# Editing a two-helix minibinder against the flagellar chaperone FliS

The target was the bacterial flagellar secretion chaperone FliS: MVQTQASNIYHRTAIETAEPIQLIILCYDAAINDLKRAAELHERREMNEAYRKIRHAQDIITELLVDLDYERGGDIARSLNRLYNFILRQLIGINSREDTSIYDHLVRILSELRDGWEAIRLSPSQTPVKVGLLPRNWQASA

The starting design was a 66-residue minibinder: SFIIPFLVMFYPVLNALFEFFVDVANDDDDDDDDDEEDREERLEDLTELLSDMYKNFEKLARKIRN

Co-folded model of the target and the binder:
Amino acid sequence: MVQTQASNIYHRTAIETAEPIQLIILCYDAAINDLKRAAELHERREMNEAYRKIRHAQDIITELLVDLDYERGGDIARSLNRLYNFILRQLIGINSREDTSIYDHLVRILSELRDGWEAIRLSPSQTPVKVGLLPRNWQASA
Amino acid sequence: SFIIPFLVMFYPVLNALFEFFVDVANDDDDDDDDDEEDREERLEDLTELLSDMYKNFEKLARKIRN
């Protein structure tokens, strides 16, 4: 019983930090919220604040992109690479457009991906190894 | 394996991309030349993405059949 305190602290820190798929979902939610807010700010012509939200979303998606593991993820990681790069390209110069419908399209794409990760996380037959599709730093040893 | 859950993930994404393509393709109310060039660039980008993702989707689906 007593030795659990020290061991739990080390193992809890390594184990109880959010699981890798949950971290991905949190990133998606943050990027989605950023783009939804940017759309509202854009419609109100508050472009400096819209740009800050767009920039933050770009930073999140870039982190997801650069941390992909192509050796483990194969074709799935390559598909995510193409999707993330597409989204990043659409965000370039988006604040200078009159039409704000592109925000809704990007939000939908990210939301469908996010829902897919959620479904994978909740799958009862898919226990622990979801490798190659998580950022490399988040695929630390099982 | 992870193949089936990722097929389920990518199908709605392909639909979302196709709807994006249709929306851009049908946005021809402007006569501005700059808007038309930008629209054509987005259509080309979406076409390339859809093609790449469809090929990858078929490749993954074939792995299930084998």

The site was a mostly helical face of FliS. A hydrophobic strip ran from target Ile76, Trp117 and Ile120, past Leu113 and Leu83, to Phe86 and Ile102. Along its edges lay target Asp75 and the basic residues Arg82, Arg89, Arg97 and Arg108. The binder covered it with two helices joined by an acidic loop.

All structures here were computed, and every verdict on binding came from a predicted score for the interface, with nothing measured. Each design was made from the best one so far, called the reference, and compared with it.

## Phe6 to Arg and Met9 to Val

Changing binder Phe6 to Arg and Met9 to Val was predicted to be strongly deleterious. In the first helix, Phe6 had rested against target Ile76, Trp117 and Ile120, and Met9 against Leu113, Gly116 and Trp117. Arg6 only grazed target Ile120 and Pro128, Val9 met Gly116, Ala119 and Ile120, and the binder shifted.

A charge on a hydrophobic patch and a shorter side chain beside it could both have hurt, but their effects could not be separated. The starting design remained the reference.

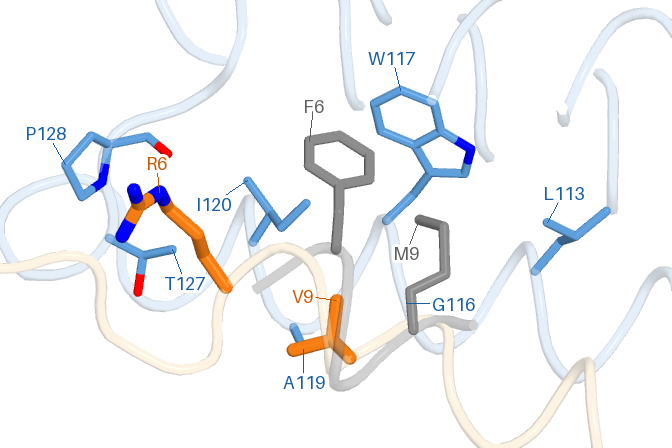
Binder Phe6 to Arg and Met9 to Val near target Leu113, Trp117 and Ile120, with old side chains gray, new ones orange and target residues blue. Only one of the repeated predictions is pictured each time, with dashes for its possible hydrogen bonds; some don't hold up in repeat predictions, and the text doesn't count them.

## Met53 to Phe

With binder Met53 changed to Phe, the design was predicted to bind more weakly. From the second helix, the methionine had touched target Leu83, and the ring reached Ser79 as well. Binder Ala16 gained target Ile109, but binder Phe10 and Val13 lost target Leu80 and Leu83, respectively. The stiffer ring may have disturbed neighboring packing in this setting.

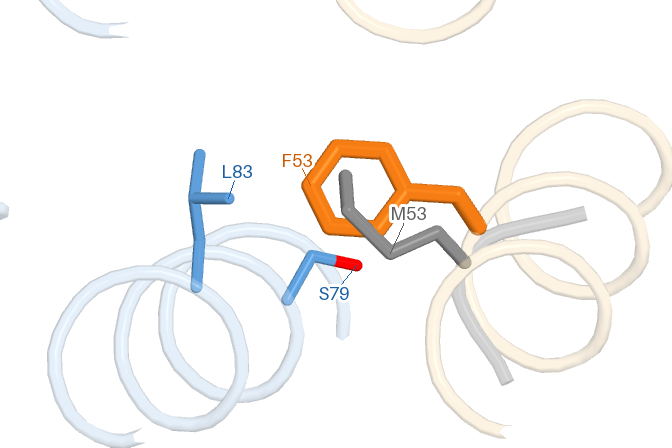
Binder Met53 to Phe beside target Ser79 and Leu83.

## Phe20 to Gln

The predicted effect of binder Phe20 to Gln was large and negative. Late in the first helix, the ring had nestled among target Phe86, Ile102 and His105. The edited binder could not be placed reliably, so its contacts were unknown. A polar amide was probably a poor substitute against these largely aromatic and aliphatic surfaces.

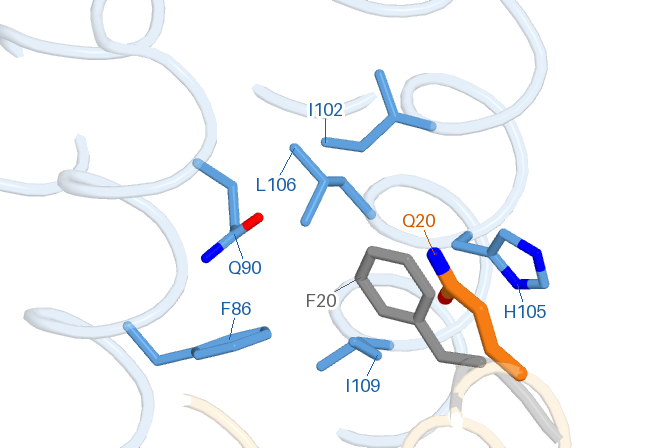
Binder Phe20 to Gln, overlaid on the reference pose, near target Phe86, Ile102 and His105.

## Asp52 to Ile

Editing binder Asp52 to Ile, in the second helix, was predicted to be very harmful. Aspartate had both leaned on target Arg82 and formed a salt bridge with it. Isoleucine preserved the contact without the charge pairing, which suggested that the charge was the valuable part.

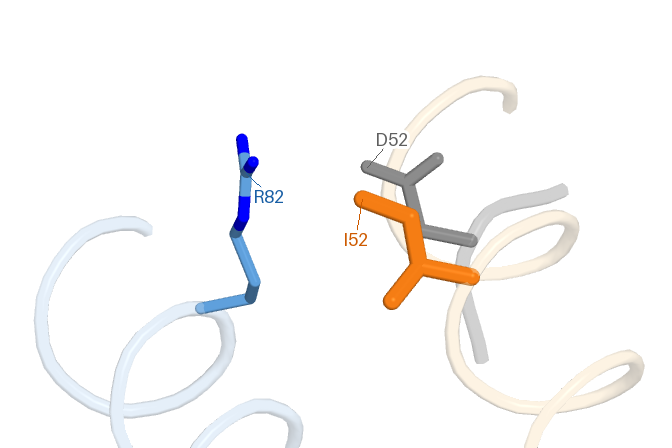
Binder Asp52 to Ile next to target Arg82.

## Arg42 to Tyr

The design carrying binder Arg42 to Tyr was far inferior by the score. Early in the second helix, Arg42 had sat near the like charge of target Arg97. Tyrosine removed that pairing, touched target Gln90 and Arg97, and hydrogen-bonded to the latter.

Locally this looked attractive, but the salt bridge from binder Asp38 to target Arg97 disappeared. That loss may have outweighed the new contacts, a reason to inspect an edit's neighbors too.

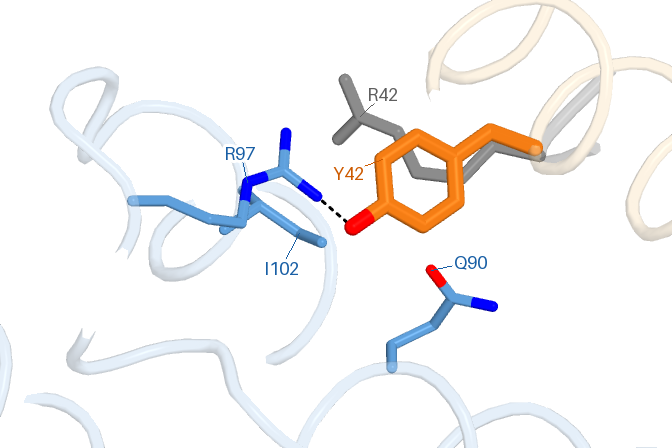
Binder Arg42 to Tyr with target Gln90, Arg97 and Ile102.

## Phe6 to Leu and Phe20 to Glu

Together, binder Phe6 to Leu and Phe20 to Glu were predicted to be highly deleterious. The two rings had covered opposite ends of the hydrophobic strip, and without them no dependable binding mode emerged. Placing a carboxylate against target Phe86 and Ile102 seemed the likelier problem, given the earlier glutamine result, although this design isolated neither edit.

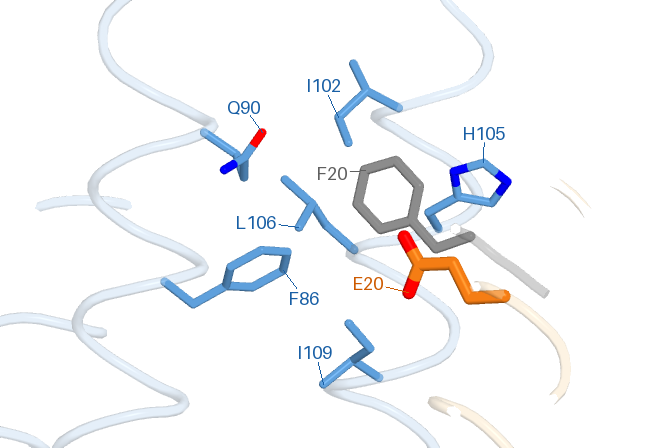
Binder Phe20 to Glu near target Phe86, Ile102 and His105.

## Met9 to Gln

Binder Met9 to Gln gave a design predicted to bind much more weakly. Methionine had lain across target Leu113, Gly116 and Trp117, whereas the new complex was too uncertain to assign contacts. Glutamine is similar in length, so polarity was the probable cause. A glycine in a target helix leaves a shallow hollow that a flexible, nonpolar side chain can fill.

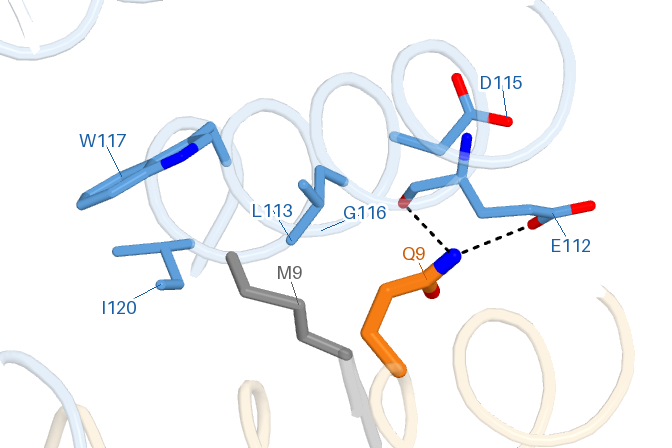
Binder Met9 to Gln beside target Leu113, Gly116 and Trp117.

## Asp31 to Glu

In the binder's loop, Asp31 to Glu was predicted to be beneficial. Neither residue made a lasting contact with FliS. Elsewhere, binder Leu60 came against target Asp75, and binder Lys59 approached the like charge of target Arg78. These changes did not explain the gain. The edit was carried forward in the new reference.

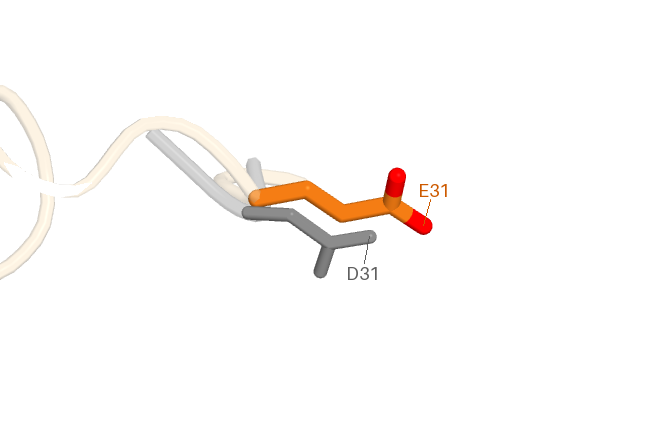
Binder Asp31 to Glu, with no target residue close enough to draw.

## Pro12 to Gly

Changing binder Pro12 to Gly was predicted to be helpful. Proline had pressed against target Glu112, which glycine hardly reached. Binder Ala16 gained target Ile109, binder Val13 lost target Glu112, and the recent contacts of binder Lys59 and Leu60 vanished.

Proline lacks the backbone NH needed for helical hydrogen bonding, so its removal may have let the first helix settle differently. This design became the reference, carrying Gly12 and Glu31.

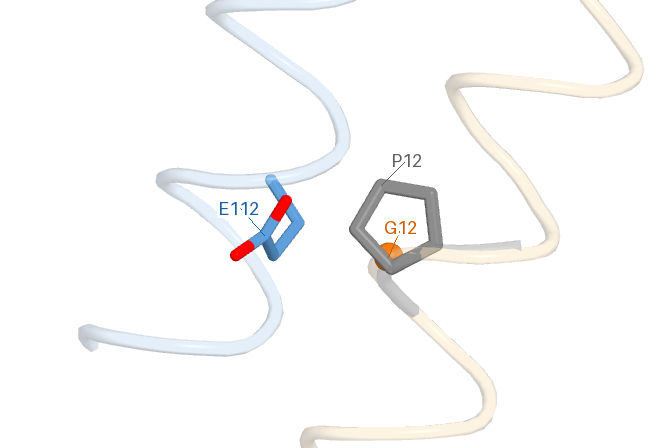
Binder Pro12 to Gly opposite target Glu112.

## Pro5 to Asp

Binder Pro5 to Asp was predicted to be neutral and was not kept. Near the start of the first helix, both residues touched target Ile120, and aspartate added a hydrogen bond to target Ser123. At the rim of an interface, such a bond competes with water and may bring little.

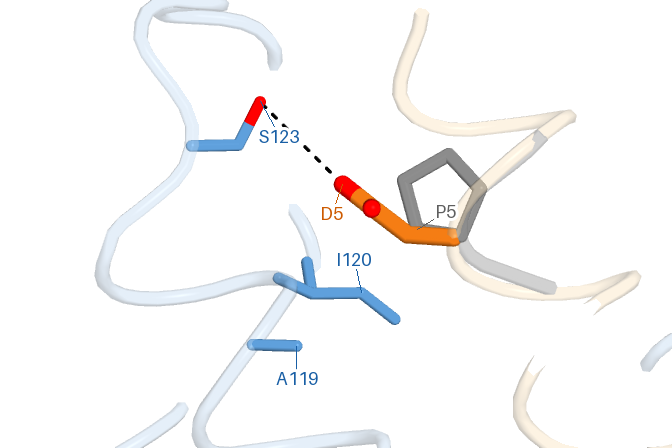
Binder Pro5 to Asp with target Ala119, Ile120 and Ser123.

## Asp32 to Ala

The binder edit Asp32 to Ala was predicted to be harmless, and the reference stayed as it was. This loop position had no consistent partner on FliS before or after, so its charge was apparently dispensable.

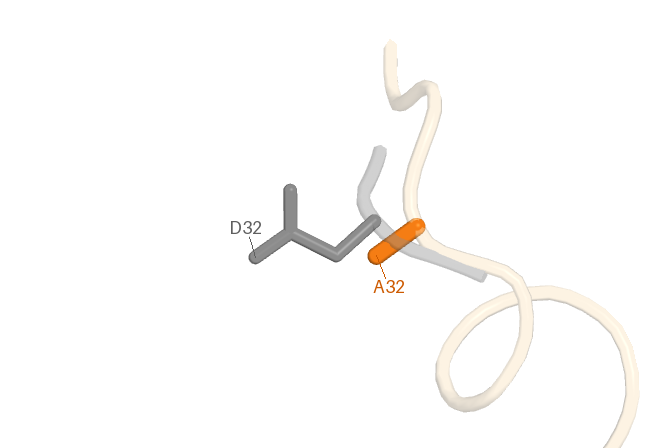
Binder Asp32 to Ala, with no target residue near enough to show.

## Glu19 to Lys and Leu49 to Glu

Combining binder Glu19 to Lys with Leu49 to Glu had a strongly negative predicted effect. Glu19 had formed a salt bridge from the first helix to target Arg108, while Leu49 in the second had fitted against target Arg82, Leu83 and Phe86.

No trustworthy arrangement was found for the edited complex. Either change was plausibly damaging, since one reversed a complementary charge and the other put an acid into a mostly hydrophobic spot.

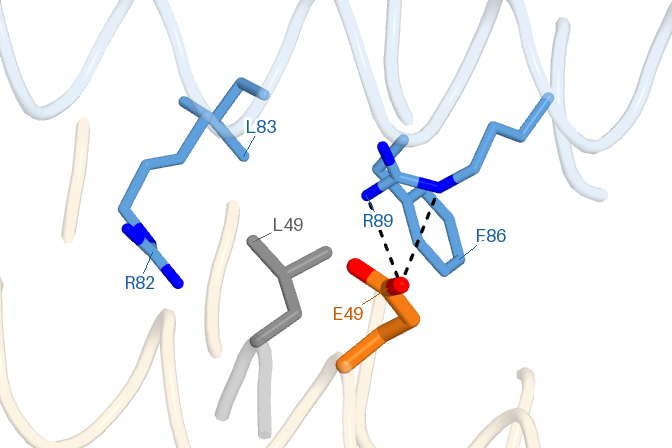
Binder Leu49 to Glu among target Arg82, Leu83, Phe86 and Arg89.

## Phe6 to Leu and Leu49 to Ile

By the score, binder Phe6 to Leu with Leu49 to Ile was about level with the reference. Leu6 retained target Ile76 and Ile120 and traded Trp117 for Leu133. Ile49 kept the same partners as leucine. Binder Phe2 and Pro5 picked up contacts, while binder Met9 lost target Trp117 and binder Met53 lost target Ser79 and Leu83.

Both positions seemed to accept another hydrophobic shape, though opposing effects could have cancelled. Neither edit was kept.

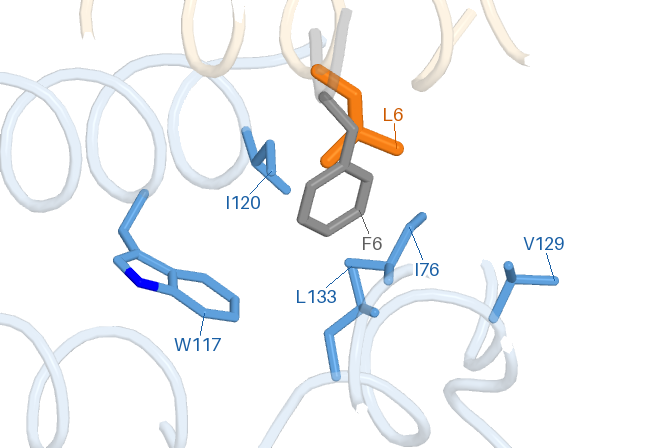
Binder Phe6 to Leu near target Ile76, Trp117, Ile120 and Leu133.

## Met53 to His

Binder Met53 to His was predicted to be severely harmful. In the reference, methionine had contacted target Ser79 and Leu83, but the histidine design had no well-defined placement. Burying a polar imidazole beside the target leucine, without good hydrogen-bond partners, was a likely cost.

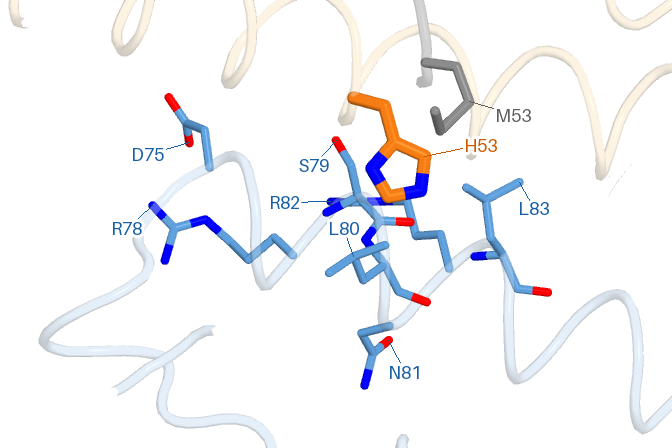
Binder Met53 to His, overlaid on the reference pose, near target Ser79, Arg82 and Leu83.

## Met53 to Phe and Asn56 to Val

With binder Met53 to Phe and Asn56 to Val, the design was predicted to bind more tightly and became the reference. Phe53 kept target Ser79 and Leu83. One turn along the helix, Asn56 had hydrogen-bonded to target Ser79, whereas Val56 rested on target Asp75. Binder Asp52 now bonded to that serine. Binder Val13 and Leu60 lost target Leu83 and Ile76, respectively.

Phe53 alone had been predicted to be deleterious in the starting design, so the valine may have helped accommodate the ring. However, Val56 was never tried alone, and Gly12 and Glu31 were now present too, so neither edit could take the credit.

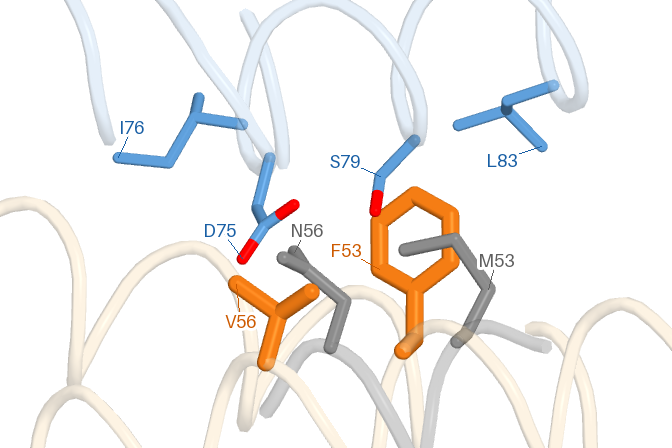
Binder Met53 to Phe and Asn56 to Val with target Asp75, Ile76, Ser79 and Leu83.

## Phe20 to Gln revisited

In this background, binder Phe20 to Gln was inferior by the score. Glutamine stayed against target His105 and hydrogen-bonded to Gln90, but gave up Phe86 and Ile102. Binder Arg42 also lost its own bond to target Gln90. The penalty was smaller than before, yet exchanging one hydrogen bond for another apparently could not repay the lost ring.

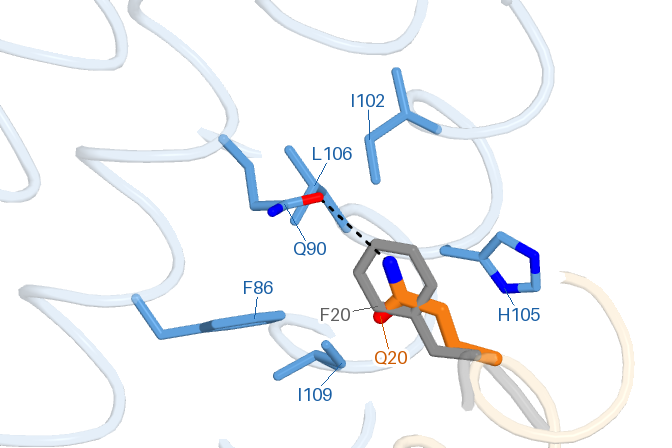
Binder Phe20 to Gln among target Phe86, Gln90, Ile102 and His105.

## Pro5 to Asp and Asn66 to Gln

The predicted effect of binder Pro5 to Asp plus Asn66 to Gln was negligible. Position 5 still touched target Ile120, and the C-terminal residue had no stable contact in either form. Neither edit was carried forward.

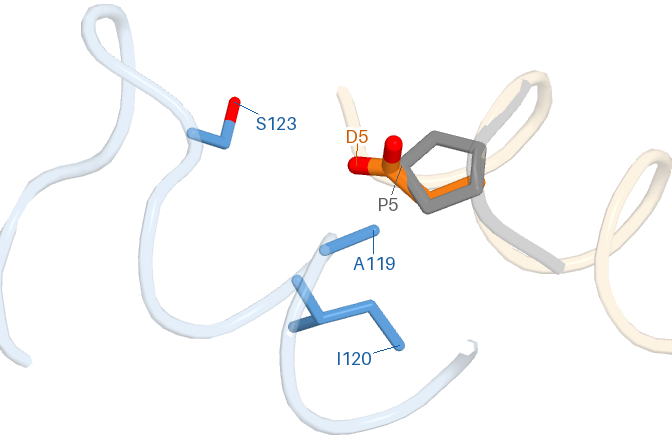
Binder Pro5 to Asp beside target Ala119, Ile120 and Ser123.

## The final design and what the predictions favor

The best design combined binder Pro12 to Gly, Asp31 to Glu, Met53 to Phe and Asn56 to Val. It was far superior to the start by the score, with a confidently predicted interface.

Its sequence was: SFIIPFLVMFYGVLNALFEFFVDVANDDDDEDDDDEEDREERLEDLTELLSDFYKVFEKLARKIRN

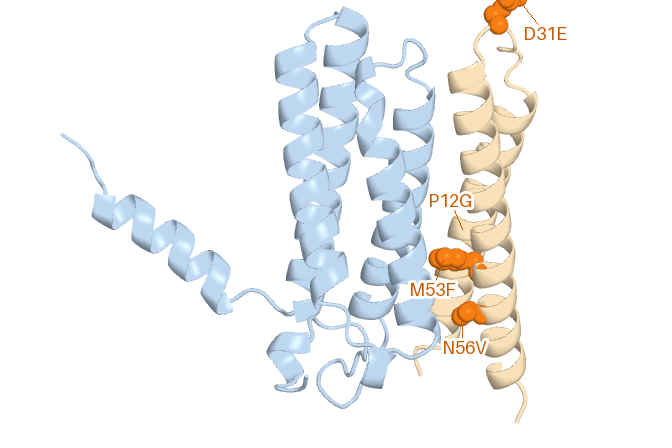
The final complex, with FliS pale blue, the binder pale orange and side chains that differ from the start as orange spheres.

The predictions favored nonpolar side chains along the target's hydrophobic strip. Binder Phe20 suited target Phe86, Ile102 and His105, and binder Met9 suited the surface around target Gly116. Binder positions 6 and 49 tolerated a conservative pair of hydrophobic replacements. At binder position 53, phenylalanine was favored only in the later design that included Val56. Glycine was preferred to proline at position 12, and the preference for Glu31 had no evident explanation in the contacts.

Around the strip, the favored designs set binder acids against target arginines: Asp52 with Arg82, Glu19 with Arg108, Asp38 with Arg97 and Asp45 with Arg89. Of these, only Asp52 was tested alone. The predictions argued against polar residues at binder positions 9, 20 and 53, and less directly against charges at 6 and 49. They also disfavored gaining a hydrogen bond at the expense of an existing salt bridge or aromatic packing.